Researcher: One tyrosine stands out on this target, a CT398-like coiled coil hairpin domain-containing protein from a bacterium. It offers a ring and a hydroxyl on a helix, with charged residues all around. I want to know what a 73-residue minibinder needs in order to hold that surface. These are the two chains.
Target: MASTDLMRLWRLHQIDAGLIEVRQRAAQLNSGKAQQERLAELEAEAEKHPYRILHAEKTDLELANKTVEDKIKKFETQLYGGTVVNSREVANLEKEIESLKRQRDKGDERLVAILDQLPPLEASHKAISDKLEEGKRAVASARKAAVAMKGELETRYKTLSTERPEAAKIVPPALLGKYEGVRKARGTGMAMVVNRQTCGGCGTALPERIRESAEAGRTVACETCQRILYYTEGLV
Starting binder: SSSSSDDDDELMDELIKALFEFDDNFYGGDEEKIAKYREAVEKAKGLDPDLIKFFEDEIEFAEKMLKEKKKKQ

Folding the sequences together gives this model.
């Protein structure tokens, strides 16, 4: 049976173990970095996708060919409508019309090529856009979960931190000093006797004299790891 | 020095409290909060390598996100 002083120290140990757990869980928080990195990859893929550029080229060529066609009609009207009578001016207009027709034909050739390419690009561009929206939602979901976990850890940390001074205050100073020394050296200052045989801190078998002292409620330490031993009849 | 254990516990407490106060969307706090984190991490350097690495990674990521946020504005 543990003494009153050992029971008080055990409570302090439980508080300290909880604080360690909070720090460990905090170091494992998922801030959504993986989700954000995946989103950045999708954004880069979308920026490289040729759909937007090709669609803009199509629009520009359509406008340019319309302008060229209007000029051809205007010059053909001048040429065949009788408003131009100078043989030099006729030759100049004929050259200009032929140049504009070559320009139109070249633009038409490119437009046909673009129209063949656009339908599959439109489908893959939509697929990338849908993945971008999924990626944004994944980042938001991961962050929401992290904020909730951070709030839970903060509440637990504040509770344990508030309780620790009061728990330490009621432990005899000499016992507390021994406990703190082992805690700083080993990470924990106390360990249970496990199966009436071993130190729960380091796993080493306990000599019979040490087991009997712990079972009698006396303050004894594991000779291997120096943790102060705690025994309760609820553990066999 | 005679006070090492209490000083170390206090530095770790400051670091953990700074984490809980760093609440602007994890990914992009303001520059003042990021500077506060850097100071806390530097003071506690060497006390818990895994936790310090976590905070350093979080600060680096927050700075990246803040720069990207400023570029879009």
């Amino acid at each position: 049976m543990a003494s009153t002083d050992l029971m008080r120290l055990w409570r302090l140990h439980q508080i300290d173990a909880g604080l360690i757990e909070v720090r460990q869980r905090a170091a494992q928080l998922n801030s959504g970095k993986a989700q954000q990195e995946r989103l950045a990859e999708l954004e880069a893929e979308a920026e490289k996708h040729p759909y937007r550029i090709l669609h803009a080229e199509k629009t520009d060529l359509e406008l340019a060919n319309k302008t060229v066609e209007d000029k051809i009609k205007k010059f053909e009207t001048q040429l065949y409508g009788g408003t131009v009578v100078n043989s030099r001016e006729v030759a100049n207009l004929e050259k200009e019309i032929e140049s504009l027709k070559r320009q139109r034909d070249k633009g038409d050739e490119r437009l046909v090529a673009i129209l063949d390419q656009l339908p599959p690009l439109e489908a893959s561009h939509k697929a990338i856009s849908d993945k971008l929206e999924e990626g944004k939602r994944a980042v938001a979901s991961a962050r929401k979960a992290a904020v909730a976990m951070k709030g839970e850890l903060e509440t637990r940390y504040k509770t344990l931190s508030t309780e620790r001074p009061e728990a330490a205050k009621i432990v005899p100073p000499a016992l507390l000093g021994k406990y703190e020394g082992v805690r700083k050296a080993r990470g924990t200052g106390m360990a249970m006797v496990v199966n009436r045989q071993t130190c729960g801190g380091c796993g080493t078998a306990l000599p019979e004299r040490i087991r009997e002292s712990a079972e009698a409620g006396r303050t004894v330490a594991c000779e291997t790891c120096q943790r102060i031993l705690y025994y309760t009849e609820g553990l066999v | 020095s005679s006070s090492s254990s209490d000083d170390d516990d206090e530095l770790m407490d400051e670091l953990i409290k700074a984490l809980f106060e760093f609440d602007d969307n994890f990914y992009g706090g303001d520059e003042e909060k990021i500077a506060k984190y850097r100071e806390a991490v530097e003071k506690a350097k060497g006390l818990d390598p895994d936790l310090i690495k976590f905070f350093e990674d979080e600060i680096e990521f927050a700075e990246k996100m803040l720069k990207e946020k400023k570029k879009k504005q």

Modeller: That tyrosine is Y157. In the starting model, binder D13 hydrogen-bonds to it, while binder I16 and F20 rest against it. Farther along, binder D9 faces target R183 and K184, and binder L51 and F54 cover the stretch from R23 to L29. Structures and binding changes alike come from a computational model that scores predicted interfaces; nothing here is measured.

Researcher: Start with the charged end. Binder D9 forms a salt bridge with target R183 and K184, and binder L51 sits against target R23 and A27. Does D9S with L51F make this a weaker binder of the target?

Modeller: Yes, much weaker, by prediction. The parent sequence stays as it is. The model finds no reliable pose for the variant, so there are no new contacts to read. Serine has no charge to offer R183 and K184, which probably hurts, but the share owed to L51F can't be separated.

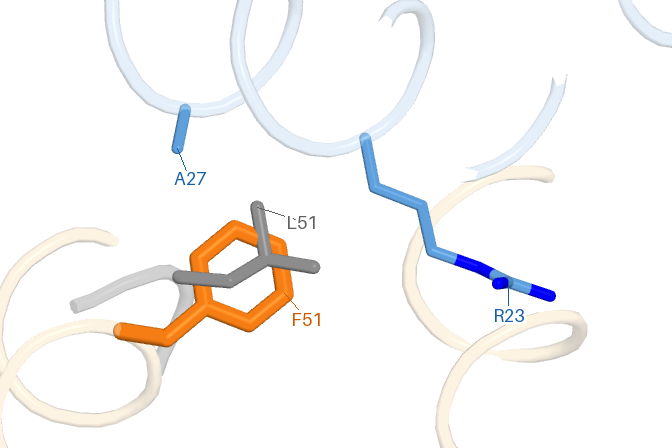
L51F near target R23 and A27, with the old side chain in gray, the new one in orange and the target in blue. Throughout, dashed lines are the polar contacts of just the one model drawn; only those that persist from model to model count as bonds in the text.

Researcher: What if D9 becomes glutamine instead, alongside F26L? Binder F26 only grazes target R143. Would you be able to tell me whether D9Q plus F26L damages the interface?

Modeller: Binding likely suffers, though less drastically than in the previous variant. The parent sequence is kept. Q9 now hydrogen-bonds to target Y157, L26 holds nothing steadily, and binder L51 picks up target A26. My inference is that a neutral glutamine can't replace the salt bridge to R183 and K184.

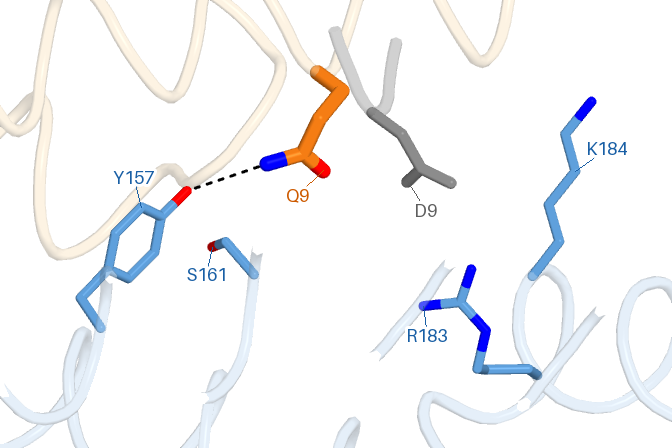
D9Q beside target Y157, S161, R183 and K184.

Researcher: Now S3G and I16M. Binder S3 has no lasting contact with the target, and I16 lies against target R23 and Y157. Which direction does the predicted affinity move?

Modeller: Upward. Both substitutions carry forward into a new parent sequence. M16 touches the same R23 and Y157, and G3 still touches nothing steadily, so the contacts don't explain the gain. Methionine's longer, more flexible chain may suit the spot better, but the pair is only tested together.

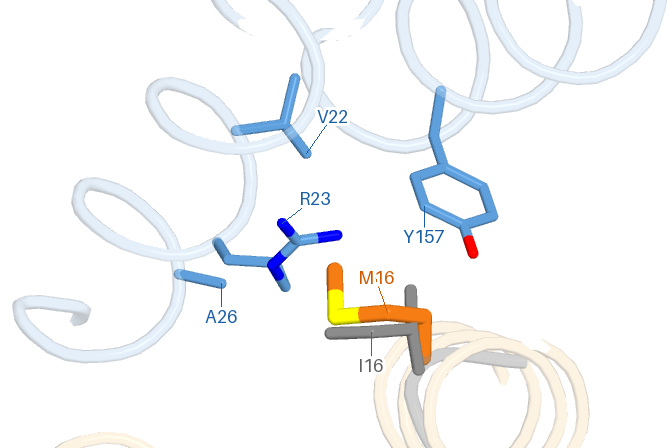
I16M among target V22, R23, A26 and Y157.

Researcher: Next, F20Y with D23N. Binder F20 lies against target L153, E154 and Y157, and D23 comes only loosely near target K150. True or false: this variant would outperform the parent sequence in binding the target.

Modeller: False; it is predicted to underperform by a wide margin, and the parent sequence stands. No trustworthy pose emerges, so the new contacts are unknown. One possible reason is that tyrosine puts a polar hydroxyl where a purely greasy ring was, but D23N changes at the same time and could contribute.

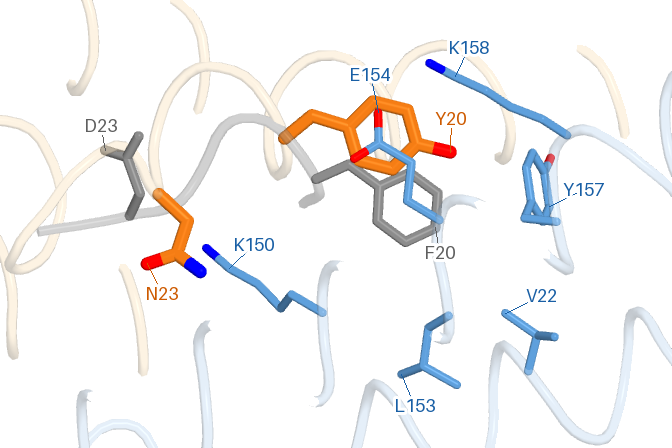
F20Y and D23N, laid onto the earlier design's pose, near target V22, K150, L153, E154, Y157 and K158.

Researcher: Consider three substitutions at once: D13Y, L19D and Y27S. Binder D13 hydrogen-bonds to target Y157, L19 brushes target A26, L29 and K150, and Y27 lightly meets target R143. Would swapping the parent sequence for this variant improve our hit?

Modeller: No, it's a severe setback in the predictions, and nothing is carried forward. The model can't place the variant with confidence. Aspartate at position 19 would put a charge beside nonpolar A26 and L29, a plausible cost, though the three substitutions can't be told apart.

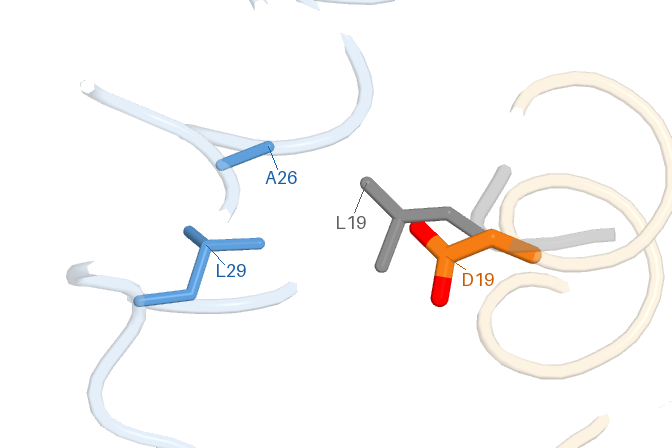
L19D, laid onto the earlier design's pose, beside target A26 and L29.

Researcher: What would you expect M16A plus F20I to do to the strength of binding, if anything? Binder M16 covers target R23 and Y157, and F20 covers L153, E154 and Y157.

Modeller: Probably weaken it, and heavily. The parent sequence remains. Again there is no dependable pose. Both new side chains are smaller than the old ones, so the likely problem is lost contact area around Y157, with no way to say which loss matters more.

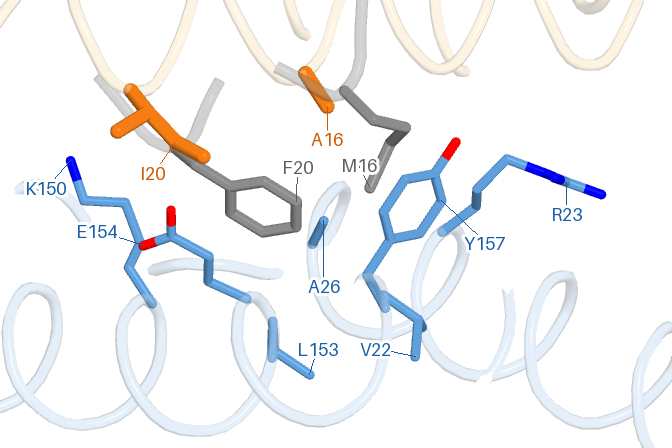
M16A and F20I, laid onto the earlier design's pose, around target V22, R23, A26, K150, L153, E154 and Y157.

Researcher: Another triple: F20K, E58L and F61Q. F20 has the contacts just described, binder E58 hydrogen-bonds to target S31, and F61 sits against target K33 and Q36. Is the result a weaker binder?

Modeller: Yes, far weaker as modelled, so the parent sequence is unchanged. The pose is too uncertain to interpret. Lysine swaps a greasy ring for a charged chain at position 20, which may well be costly, but E58L and F61Q disturb other contacts in the same variant.

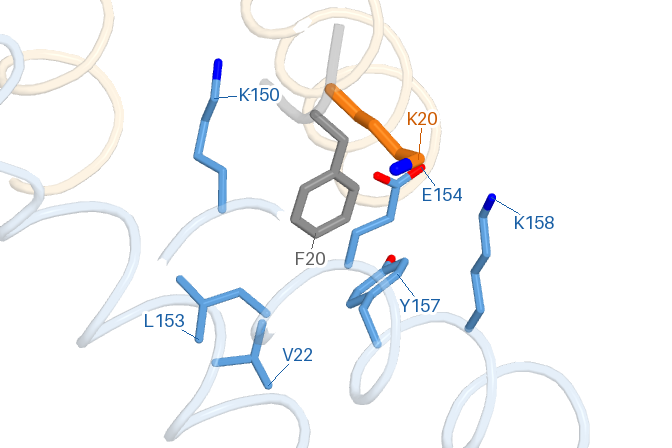
F20K, laid onto the earlier design's pose, near target V22, K150, L153, E154, Y157 and K158.

Researcher: Then a gentler pair, D13N and F20M. D13 hydrogen-bonds to target Y157, and F20 rests on L153, E154 and Y157. Does the interface take damage?

Modeller: Binding likely suffers, to a plain rather than drastic degree. The parent sequence holds. N13 keeps the hydrogen bond to Y157, and binder Y27 gains one to the backbone of target S31. M20, however, touches K150 and E154 and no longer L153 or Y157. Losing the aromatic ring is the likelier cause, though the pair isn't split.

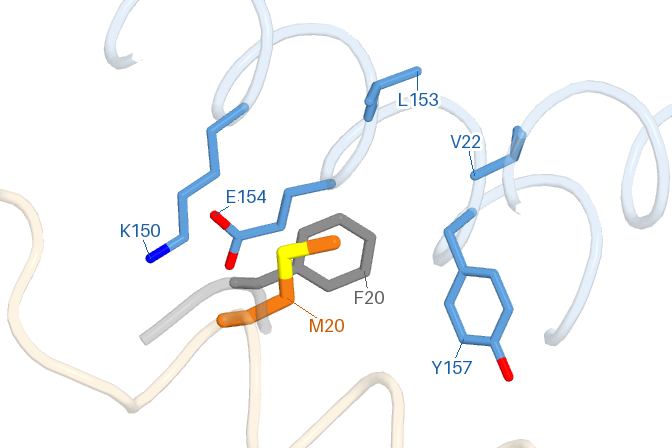
F20M among target V22, K150, L153, E154 and Y157.

Researcher: Move to both ends of the interface with S5A and F54E. Binder S5 touches target K184 and hydrogen-bonds to it through its own backbone, while F54 covers target A27 and L29. Which way does affinity go?

Modeller: Nowhere; it is predicted to stay put, and the parent sequence is retained. A5 still touches K184 but loses the hydrogen bond. E54 keeps A27 and gives up L29, while neighboring binder F55 now reaches A27. That new contact may offset some of the loss.

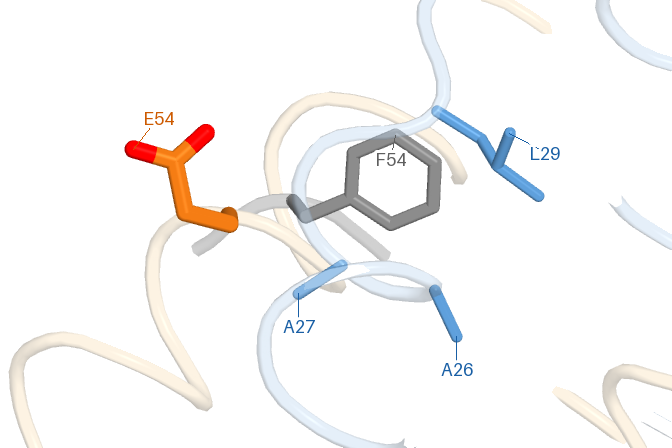
F54E near target A26, A27 and L29.

Researcher: Back to the charged end, this time keeping the charge: D9E, together with F20K. D9 pairs with target R183 and K184, and F20 lies on L153, E154 and Y157. True or false: the variant would outperform the parent sequence.

Modeller: False; the model expects it to fall far short, and the parent sequence stays. There is no confident placement to inspect. D9E preserves the negative charge, so I suspect F20K, which puts a positive charge near target K150. That remains an inference, since D9E isn't tested alone.

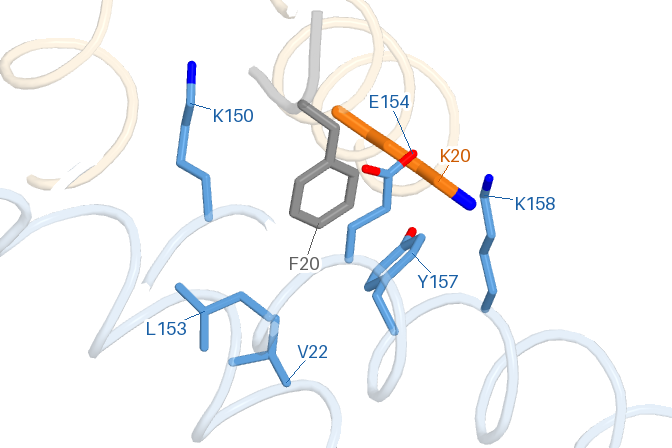
F20K, laid onto the earlier design's pose, near target V22, K150, L153, E154, Y157 and K158.

Researcher: Would D6I with M16Y improve our hit? Binder D6 is only loosely in reach of target K184, and M16 sits against R23 and Y157.

Modeller: No, a large predicted setback, and the parent sequence is kept. The variant's pose is unreliable. Tyrosine is bulkier and more rigid than methionine, which may not suit this spot, but D6I also removes a negative charge near K184.

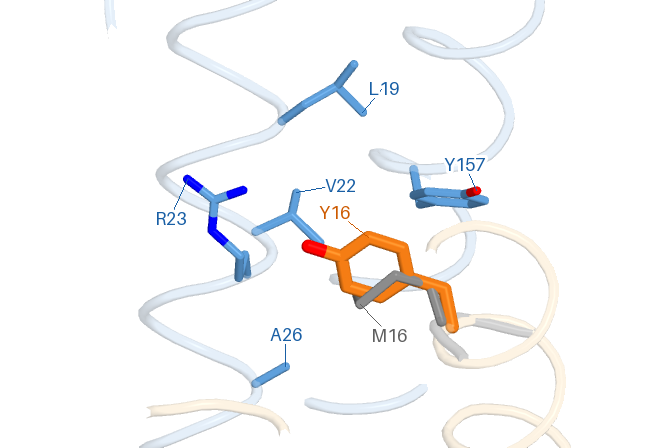
M16Y near target L19, V22, R23, A26 and Y157.

Researcher: Now L19F and D23M. Binder L19 makes only slight contact with target A26, L29 and K150, and D23 just reaches K150. What do you expect of the binding strength?

Modeller: Probably strengthened, and both substitutions enter the new parent sequence. F19 now sits firmly against A26 and L29, and M23 against S31 and K150. Larger nonpolar side chains seem to turn two loose contacts into solid ones, although the credit can't be divided between them.

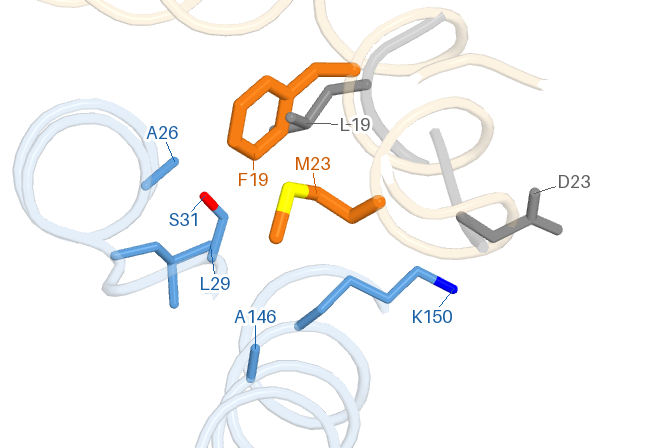
L19F and D23M, with the old binder laid onto the new pose, near target A26, L29, S31, A146 and K150.

Researcher: On that background, take D13N, F19Y and F54Y. D13 hydrogen-bonds to target Y157, F19 covers A26 and L29, and F54 covers A27 and L29. Is this a weaker binder?

Modeller: No, a stronger one by prediction, and all three substitutions are carried forward. N13 keeps its bond to Y157. Y19 stays on A26 and hydrogen-bonds to its backbone, while Y54 stays on A27 and L29 and bonds to the backbone of L29. Binder Y27 loses its contact with target Q36. The added hydroxyls plausibly help, but the three aren't separated.

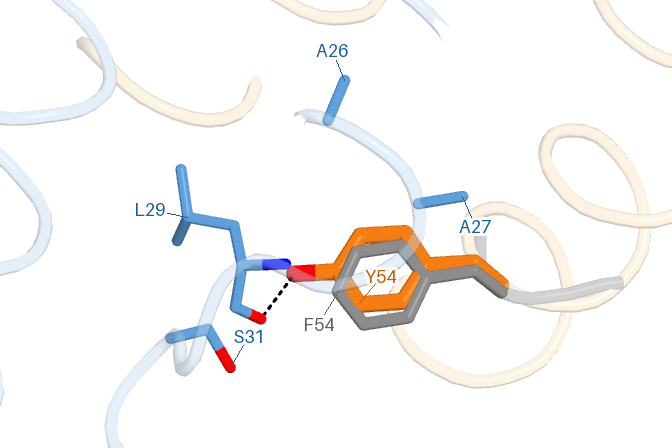
F54Y beside target A26, A27, L29 and S31.

Researcher: A conservative pair: D24E and D50E. Binder D24 forms a salt bridge with target K150 but also lies near the like-charged E154, and D50 barely meets A27. Does lengthening both damage the interface?

Modeller: Yes, binding likely suffers badly, so the parent sequence stays. E24 has only a faint contact with K150, and E50 has none that lasts. Elsewhere, Y27 loses its bond to the S31 backbone, D48 its salt bridge with R23, and L51 its contact with A26. The charge is unchanged, so the extra length is the likely fault, at one position or both.

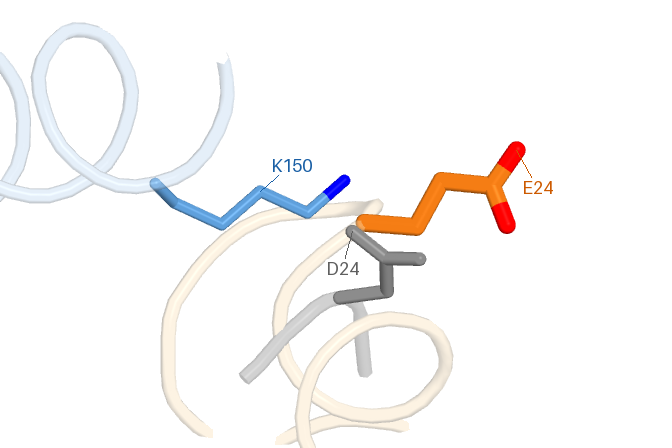
D24E beside target K150.

Researcher: And M12I with M16F? Binder M12 rests on target R23, and M16 on R23 and Y157. Which direction does affinity move?

Modeller: Downward, by a large predicted margin, and the parent sequence remains. Locally this looks odd: I12 still touches R23, and F16 touches R23, Y157 and also A26, while binder F26 gains S31. But S5 loses a hydrogen bond to E180, D48 its salt bridge with R23, and L51 its contact with A26. Those losses fit the result, though why they follow isn't clear from the contacts.

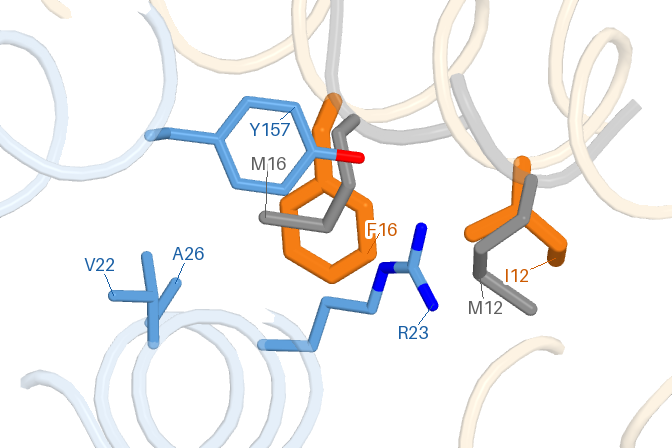
M12I and M16F among target V22, R23, A26 and Y157.

Researcher: So which sequence comes out on top?

Modeller: The parent sequence that carries S3G, D13N, I16M, L19Y, D23M and F54Y. It is predicted to bind far better than the starting design, with a confident interface.
Final binder: SSGSSDDDDELMNELMKAYFEFMDNFYGGDEEKIAKYREAVEKAKGLDPDLIKYFEDEIEFAEKMLKEKKKKQ

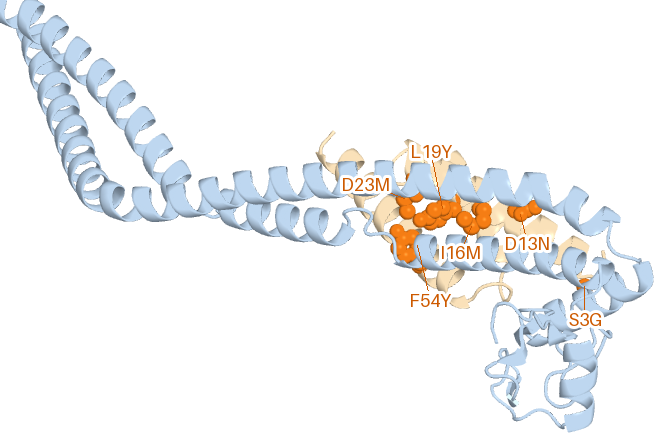
The whole final complex, with the target in pale blue, the binder in pale orange and the side chains that differ from the start as orange spheres.

Researcher: What does this target want from a binder, then?

Modeller: Around Y157, the predictions favor phenylalanine at binder position 20. Tyrosine, isoleucine, lysine and methionine all rank lower there, though always with another substitution. Position 16 favors methionine; alanine, tyrosine and phenylalanine fall far behind, again in company. Position 13 needs a partner for Y157's hydroxyl, and asparagine keeps that bond as aspartate does.

Across A26, A27 and L29, the predictions favor aromatic side chains that can also hydrogen-bond, such as Y19 and Y54. A charge at 19 is best avoided, with some doubt, while glutamate at 54 appears tolerable. Beside K150, a nonpolar M23 and a short, acidic D24 work together.

At the charged end, D9 should stay acidic to face R183 and K184, since neutral replacements rank lower. D48 does similar work against R23, where M12 and L51 add nonpolar contact. E58 on S31 and F61 on K33, Q36 and E37 are worth keeping, but their own substitutions are tested only within one failed triple. Whether any of these designs really binds is still unknown.